Target, a bacterial muconolactone D-isomerase: MKILALEHEFPGATAEKFQQHAHAEALRAWELHQQGIIRELYFRADRSEAVLVLECDNVEAAQQVLATLPLVQNGLIAFELIPLTAYPGFARLFSPQK

Starting binder, a nanobody (VHH) of 123 residues: EVQLVESGGGLVQPGRSLTLSCAASGFTVSFYGMGWYRQAPGKQRELVAAIVVAYTYYADSVKGRFTISRDNAKNSIYLQMNSLRPEDTALYYCAKSKRYTVFGFREEDWAYWGQGTQVTVSS

Folding the sequences together gives this model.
């Protein structure tokens, strides 16, 4: 299933602490991207917070995978997880009007 | 069914220590925010400590004295309370977040409360 993951920073997360993990974070994100678990990666244009589109079996699986990211492991960030379903509205264009 | 069972409360003298335990069932503690609330008679419940993945939060009144921890193998959380004071006297509750992660520590972000365990600190 598709899951939207929105990064949030915890209090006490500093640029220095992010820099300490930056390479390892990028490497782990690369591995998850190569495995097809992270399908898309972005930063918000208005702030330095990641937006990920995940392919996982469920929200629990997504949480377990994201817990392998160094920034999550070091208590600097966590992700808000929003499971997604297909947009149903276009089907209305092909149904008879009542 | 989600269940939270607190234990480890008691009567202790000021300056002593207690360890509270919360055994969880029906869910996996590492997937959620977990917290300890306390309620003194005639007061609102207050969040004392929380753990979210690797992040820990403490109320200013207990910072440096209390430590929250999680044991994933036992599906449990703990509150180590050191240097106890009379104002720490309260009924202590374990709580689970409504969502898989919690970023604000407002009371409405939490659900599933245990029965509570009484901590009384007096001479």
């Amino acid at each position: 299933m598709k899951i939207l993951a929105l990064e949030h920073e915890f209090p006490g997360a500093t640029a220095e602490k992010f820099q300490q993990h930056a390479h390892a974070e990028a490497l782990r994100a690369w591995e998850l991207h190569q495995q097809g678990i992270i399908r898309e990666l972005y930063f918000r244009a208005d702030r330095s917070e990641a937006v990920l589109v995940l392919e996982c079996d469920n929200v629990e699986a997504a949480q377990q995978v994201l817990a392998t990211l160094p920034l999550v492991q070091n208590g600097l960030i966590a992700f808000e997880l929003i499971p997604l379903t297909a947009y149903p509205g276009f089907a209305r264009l092909f149904s008879p009007q009542k | 069914e989600v269940q939270l069972v607190e234990s480890g409360g008691g009567l202790v003298q000021p300056g002593r220590s207690l360890t509270l335990s919360c055994a969880a069932s029906g869910f996996t503690v590492s997937f959620y925010g977990m917290g300890w609330y306390r309620q003194a008679p005639g007061k609102q419940r207050e969040l004392v400590a929380a753990i979210v993945v690797a992040y820990t939060y403490y109320a200013d009144s207990v910072k440096g004295r209390f430590t929250i921890s999680r044991d994933n193998a036992k599906n449990s959380i703990y509150l180590q309370m050191n240097s106890l004071r009379p104002e720490d006297t309260a009924l202590y509750y374990c709580a689970k977040s409504k969502r898989y992660t919690v970023f604000g520590f407002r009371e409405e972000d939490w659900a599933y409360w245990g029965q509570g365990t009484q901590v009384t600190v007096s001479s």

The site on the target spans strand residues His8, Ala78, Phe79, Glu80, Leu81 and Pro83, helix residues Val59, Glu60, Gln63, Val72 and Gln73, and loop residues Phe10, Pro11 and Gly75. It mixes nonpolar side chains with acidic and neutral polar ones. Numbering is sequential along each chain and follows no antibody scheme.

All structures and outcomes here are computed, and none has been measured in the laboratory. Each step makes one mutation in the template, the best design up to that point, and is judged against it. The first template is the starting nanobody, which cannot be placed reliably on the target.

Step 1 puts serine in place of Tyr100, in the binder's CDR3, and the modelled interface deteriorates. The mutation keeps a hydroxyl but removes a large aromatic surface. Neither design has a dependable pose, so no particular contact can be blamed.

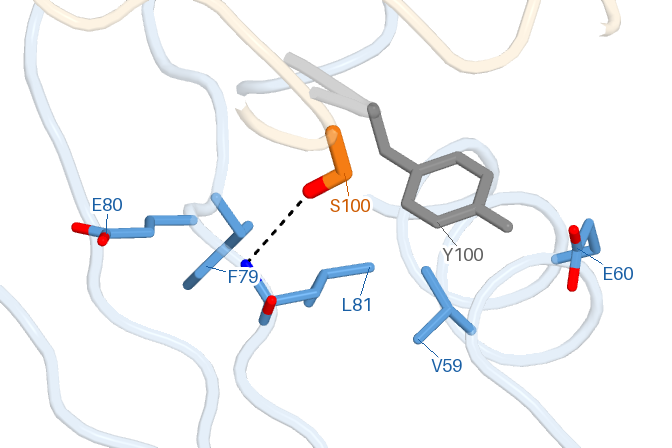
Serine (orange) in place of Tyr100 (gray), with target residues Val59, Glu60, Phe79, Glu80 and Leu81 in blue. In every panel, a dashed line is a polar contact in that particular model; the description keeps to bonds found in a majority of the models.

In step 2, methionine in place of Phe103, also in CDR3, is computed to be unfavorable. A flexible nonpolar chain replaces a rigid ring, but the binder's position is still too uncertain to show why this matters.

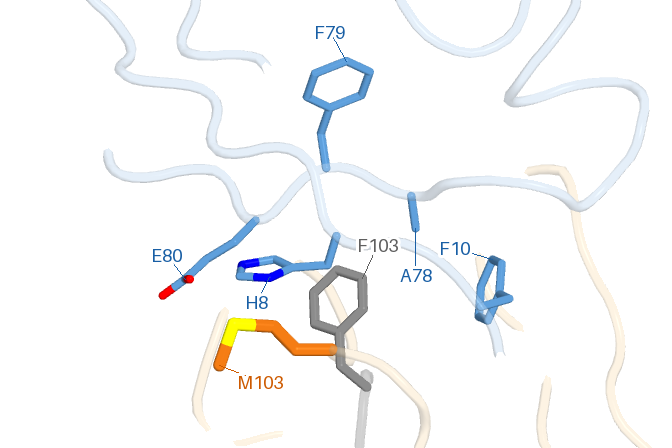
Methionine in place of Phe103, with the target's His8, Phe10 and Ala78 to Glu80.

Step 3 tries isoleucine in place of Phe103, and the modelled interface deteriorates. There are again no trustworthy contacts to compare. Since both nonpolar replacements fall short, the size or flatness of the ring may matter, and Phe103 stays.

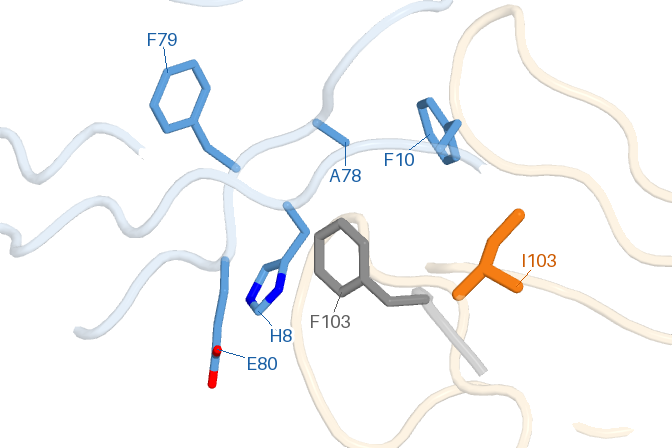
Isoleucine in place of Phe103, with the target's His8, Phe10 and Ala78 to Glu80.

With glycine in place of Thr101 in CDR3, step 4, the modelled interface improves greatly. The binder now adopts a well-defined pose, in which Gly101 only grazes the target's Gln63, Ala78 and Phe79, while the neighboring Tyr100 forms a backbone-to-backbone hydrogen bond with target Leu81. Glycine has no side chain and allows unusual backbone angles, either of which may let the loop settle against the target strand. This variant becomes the template.

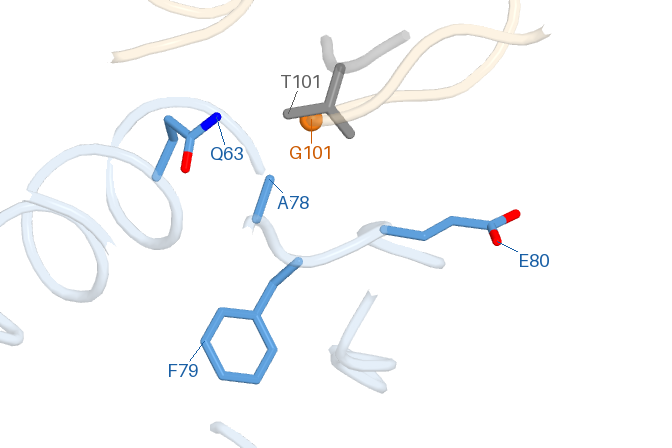
Glycine in place of Thr101, with the target's Gln63, Ala78, Phe79 and Glu80.

Step 5, phenylalanine in place of Tyr100, is computed to be unfavorable. Tyrosine rests against the target's Val59, Leu81 and Pro83, a nonpolar patch suited to its ring. Phenylalanine keeps Val59, Leu81 and the backbone hydrogen bond but loses Pro83. The hydroxyl may help seat the ring, although the lost contact need not be the cause.

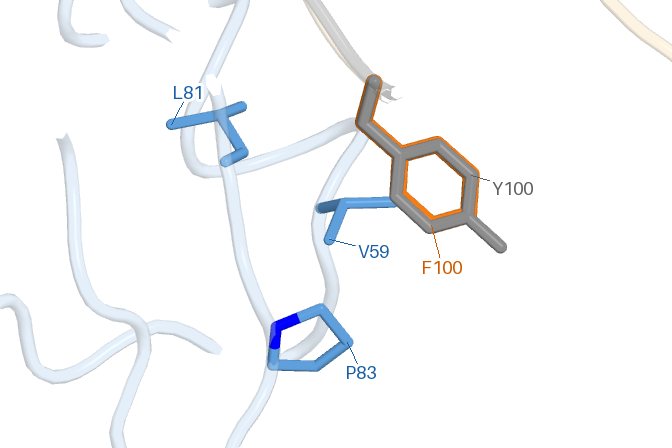
Phenylalanine in place of Tyr100, with the target's Val59, Leu81 and Pro83.

Step 6 sets isoleucine in place of Val102 in CDR3, and the modelled interface improves. Valine lies against the target's His8, Ala78 and Glu80, whereas isoleucine, one carbon larger, exchanges Ala78 for Phe10. Reaching this aromatic ring plausibly gives better nonpolar packing, even though binder Val52 loses contact with target Phe10 and binder Tyr55 with target Pro11. Ile102 joins Gly101 in the template.

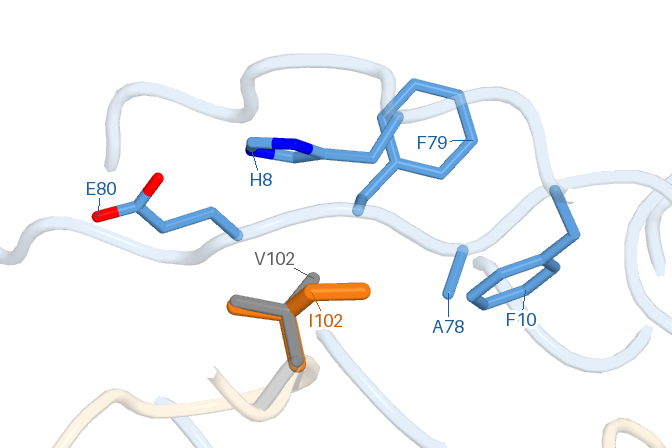
Isoleucine in place of Val102, with the target's His8, Phe10, Ala78 and Glu80.

In step 7, with arginine in place of Tyr32 in CDR1, the modelled interface deteriorates sharply. Tyrosine hydrogen-bonds to target Glu60, while arginine, despite its complementary charge, finds no lasting partner on the target. Binder Val52 regains target Phe10 without making up the difference. The cost could lie in the missing bond, the missing ring or a poor fit of arginine.

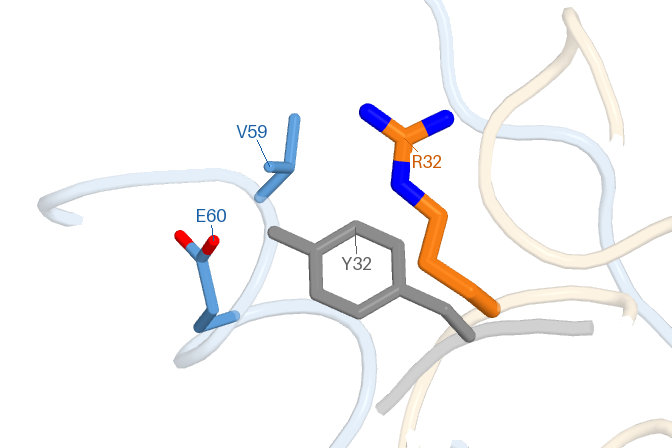
Arginine in place of Tyr32, with the target's Val59 and Glu60.

Aspartate in place of Tyr100, step 8, is computed to be strongly unfavorable. The packing against target Val59, Leu81 and Pro83 disappears along with the backbone hydrogen bond, and the binder takes a different pose in which Asp100 merely brushes target Ala22. Burying a charge against a nonpolar patch is probably too costly.

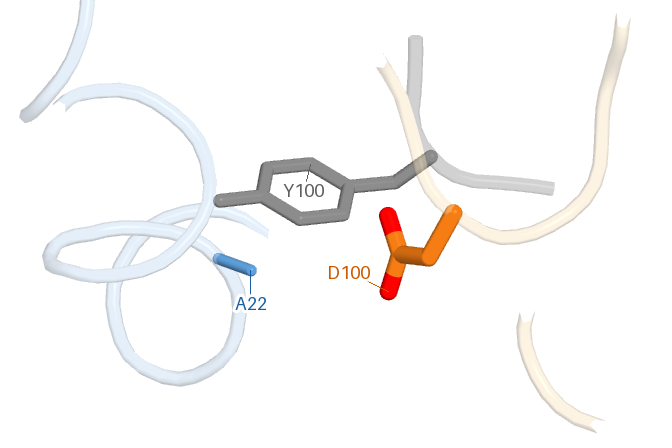
Aspartate in place of Tyr100, with the template laid onto the variant's pose and the target's Ala22 drawn.

Step 9 puts leucine in place of Ile102, and the modelled interface deteriorates. Both isomers touch the target's His8, Phe10 and Glu80, so the contacts do not explain the result. Branching next to the backbone, as in isoleucine and valine, may suit the local conformation.

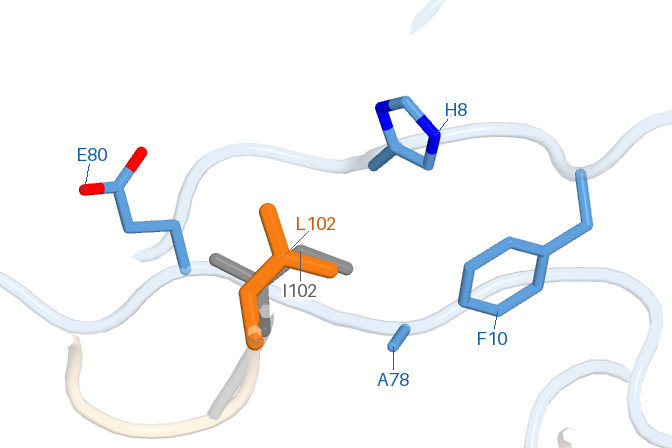
Leucine in place of Ile102, with the target's His8, Phe10, Ala78 and Glu80.

In step 10, valine in place of Gly101 is computed to be unfavorable. Valine skims the same target residues, Gln63, Ala78 and Phe79, but the binder shifts. Its Tyr100 loses the backbone bond to target Leu81 and replaces its Tyr32 as the hydrogen-bond partner of target Glu60. In CDR2, Val53 leaves target Val72, while Val52 and Tyr55 pick up target Phe10 and Pro11, respectively. The added bulk seems to push CDR3 out of alignment with the strand.

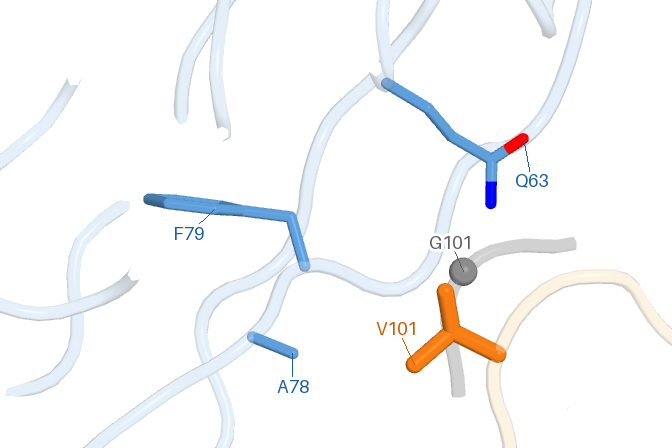
Valine in place of Gly101, with the target's Gln63, Ala78 and Phe79.

Step 11 introduces glycine in place of Arg99 in CDR3, and the modelled interface deteriorates severely. Arginine lies along target Glu80 and forms a salt bridge with it, whereas the variant has no reliable placement. Loss of the charge pair is a likely cause, and a looser loop may contribute.

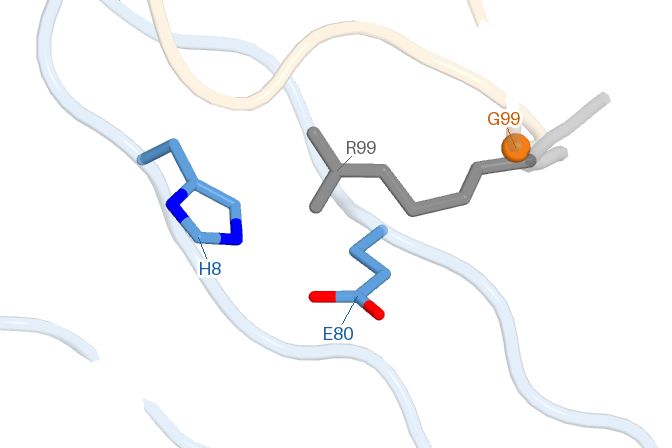
Glycine in place of Arg99, with the target's His8 and Glu80.

Leucine in place of Phe31 in CDR1, step 12, is computed to be favorable. Phenylalanine sits against the target helix at Glu60, Gln63 and Gln64, with a backbone hydrogen bond to Gln63. Leucine retains only the packing against Glu60 and Gln63. Elsewhere, binder Val52 gains target Phe10, binder Val53 leaves target Val72, and binder Tyr32 loses its bond to Glu60, which therefore appears dispensable. The contacts offer no clear explanation, though a smaller nonpolar side chain may fit the helix more easily. Leu31 is carried forward with Gly101 and Ile102.

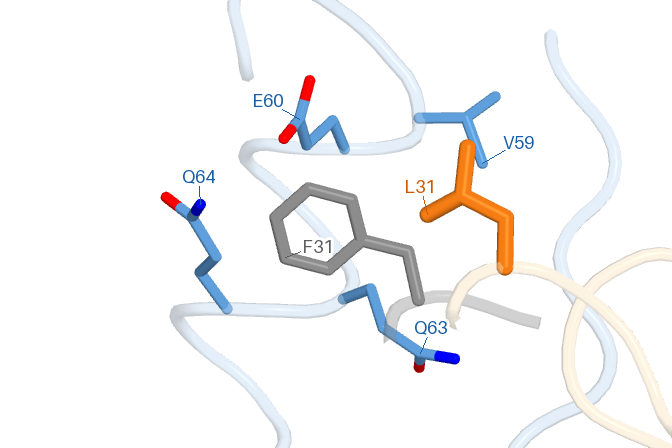
Leucine in place of Phe31, with the target's Val59, Glu60, Gln63 and Gln64.

Step 13, valine in place of Tyr55 in CDR2, leaves the modelled interface essentially unchanged. Valine keeps the contact with target Phe10 and adds target Gly75, while the binder's Phe103 takes over from its Val52 against Phe10. A ring seems unnecessary at position 55, but with no clear gain the template keeps tyrosine.

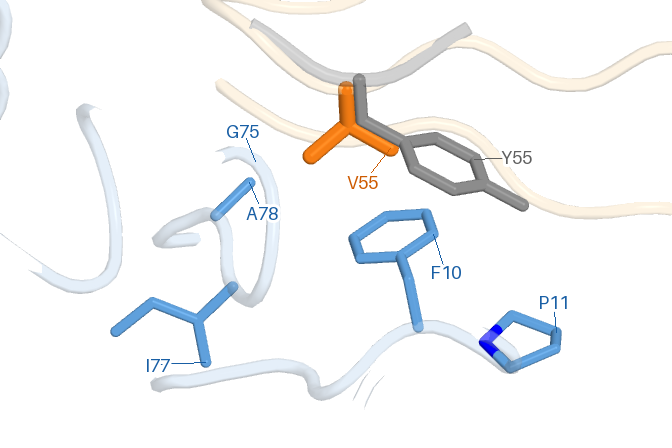
Valine in place of Tyr55, with the target's Phe10, Pro11, Gly75, Ile77 and Ala78.

With glutamine in place of Tyr100 in step 14, the modelled interface deteriorates markedly. Tyrosine covers target Val59, Leu81 and Pro83, but the variant cannot be positioned with confidence. Together with serine and aspartate, this suggests that the patch needs nonpolar surface from the binder and suits even uncharged polar side chains poorly.

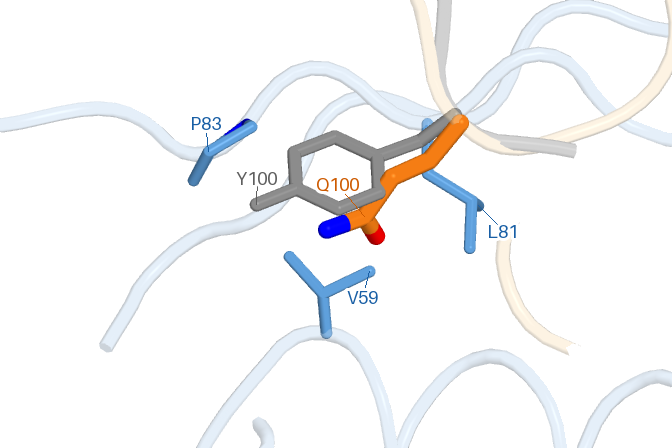
Glutamine in place of Tyr100, laid onto the template's pose, with the target's Val59, Leu81 and Pro83.

In step 15, glutamine in place of Leu31 is computed to be highly unfavorable. Leucine leans on target Glu60 and Gln63, and with glutamine no dependable pose remains. Both target residues have hydrocarbon stems beneath their polar tips, which may be why leucine and phenylalanine serve better.

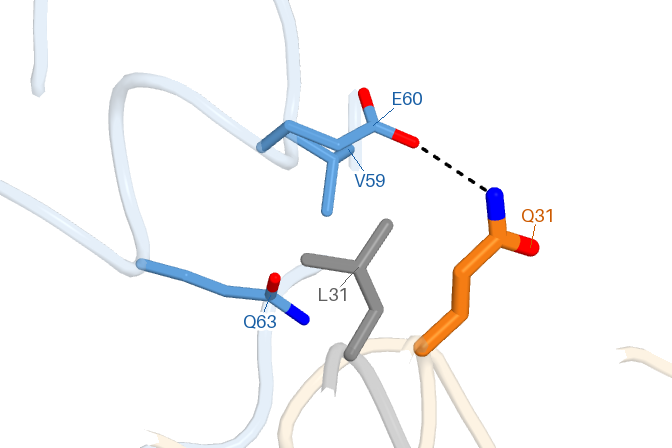
Glutamine in place of Leu31, with the target's Val59, Glu60 and Gln63.

Lysine in place of Arg99, step 16, is computed to be about neutral. Lysine reproduces both the packing and the salt bridge with target Glu80. Set beside the glycine variant, this points to a need for a long, positively charged side chain. The template retains arginine.

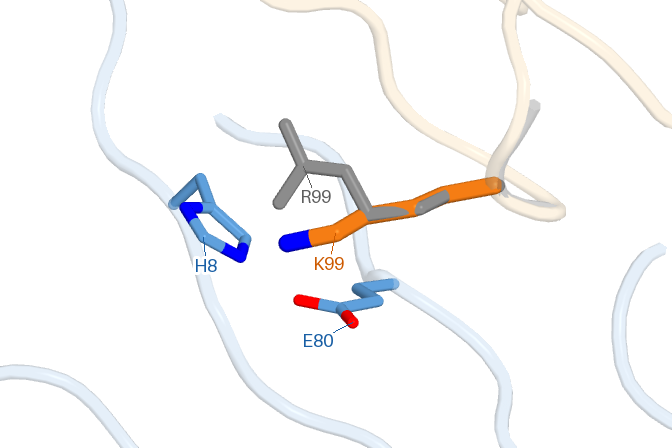
Lysine in place of Arg99, with the target's His8 and Glu80.

Step 17 puts tyrosine in place of Gly101, and the modelled interface deteriorates steeply. In this template glycine lightly touches target Gln63, Ala78, Phe79 and Glu80, while the tyrosine variant has no settled pose. As with threonine and valine, the likely reason is too little room or backbone freedom for a bulky residue.

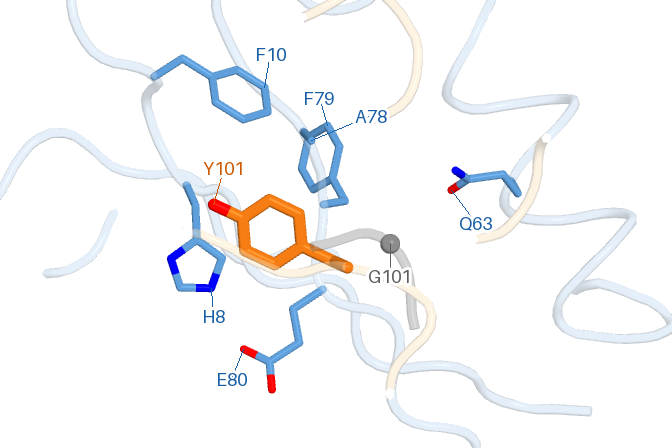
Tyrosine in place of Gly101, with the target's His8, Phe10, Gln63 and Ala78 to Glu80.

In step 18, with valine in place of Tyr100, the modelled interface holds roughly level. Valine keeps the packing and backbone hydrogen bond with target Leu81 but gives up Val59 and Pro83. Leu81 thus appears to be the main partner, and losing Pro83 cannot by itself explain the phenylalanine result, obtained on an earlier template. Tyr100 stays.

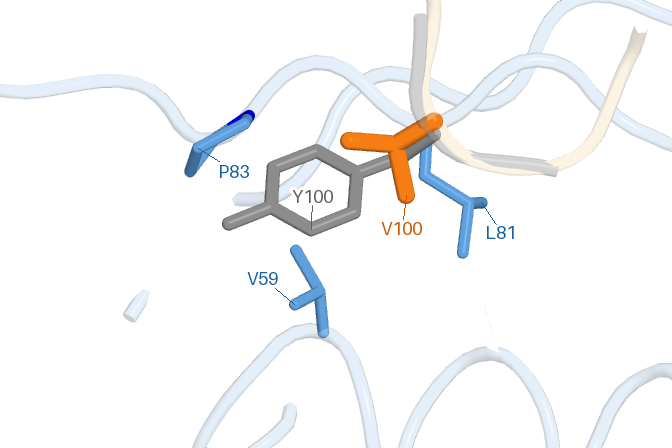
Valine in place of Tyr100, with the target's Val59, Leu81 and Pro83.

The best design overall is the template from step 12, with leucine in place of Phe31, glycine in place of Thr101 and isoleucine in place of Val102. Its modelled interface is far better than that of the start and is predicted with moderate confidence.

Its sequence: EVQLVESGGGLVQPGRSLTLSCAASGFTVSLYGMGWYRQAPGKQRELVAAIVVAYTYYADSVKGRFTISRDNAKNSIYLQMNSLRPEDTALYYCAKSKRYGIFGFREEDWAYWGQGTQVTVSS

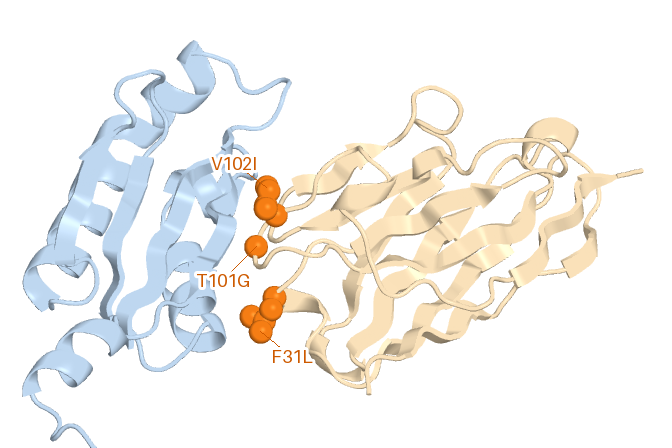
The whole complex, with the target pale blue, the binder pale orange and the mutated positions Leu31, Gly101 and Ile102 as orange spheres.

The predictions favor a binder whose CDR3 runs closely along the target strand around Glu80 and Leu81. Binder position 99 calls for arginine or lysine to pair with Glu80. Position 100 does best with tyrosine or valine, packed against Leu81 and bonded to it backbone to backbone. Position 101 favors glycine, and position 102 favors isoleucine over valine or leucine against the target's His8, Phe10 and Glu80. Outside CDR3, the preferred arrangement has Leu31 on the target helix at Glu60 and Gln63, and Val52 and Tyr55 on target Phe10, with valine tolerated at 55.

The predictions argue against bulky residues at binder position 101, glycine at 99, glutamine at 31 and arginine at 32. They also disfavor serine, aspartate or glutamine at 100, as well as phenylalanine there for reasons that remain unclear, and methionine or isoleucine in place of Phe103.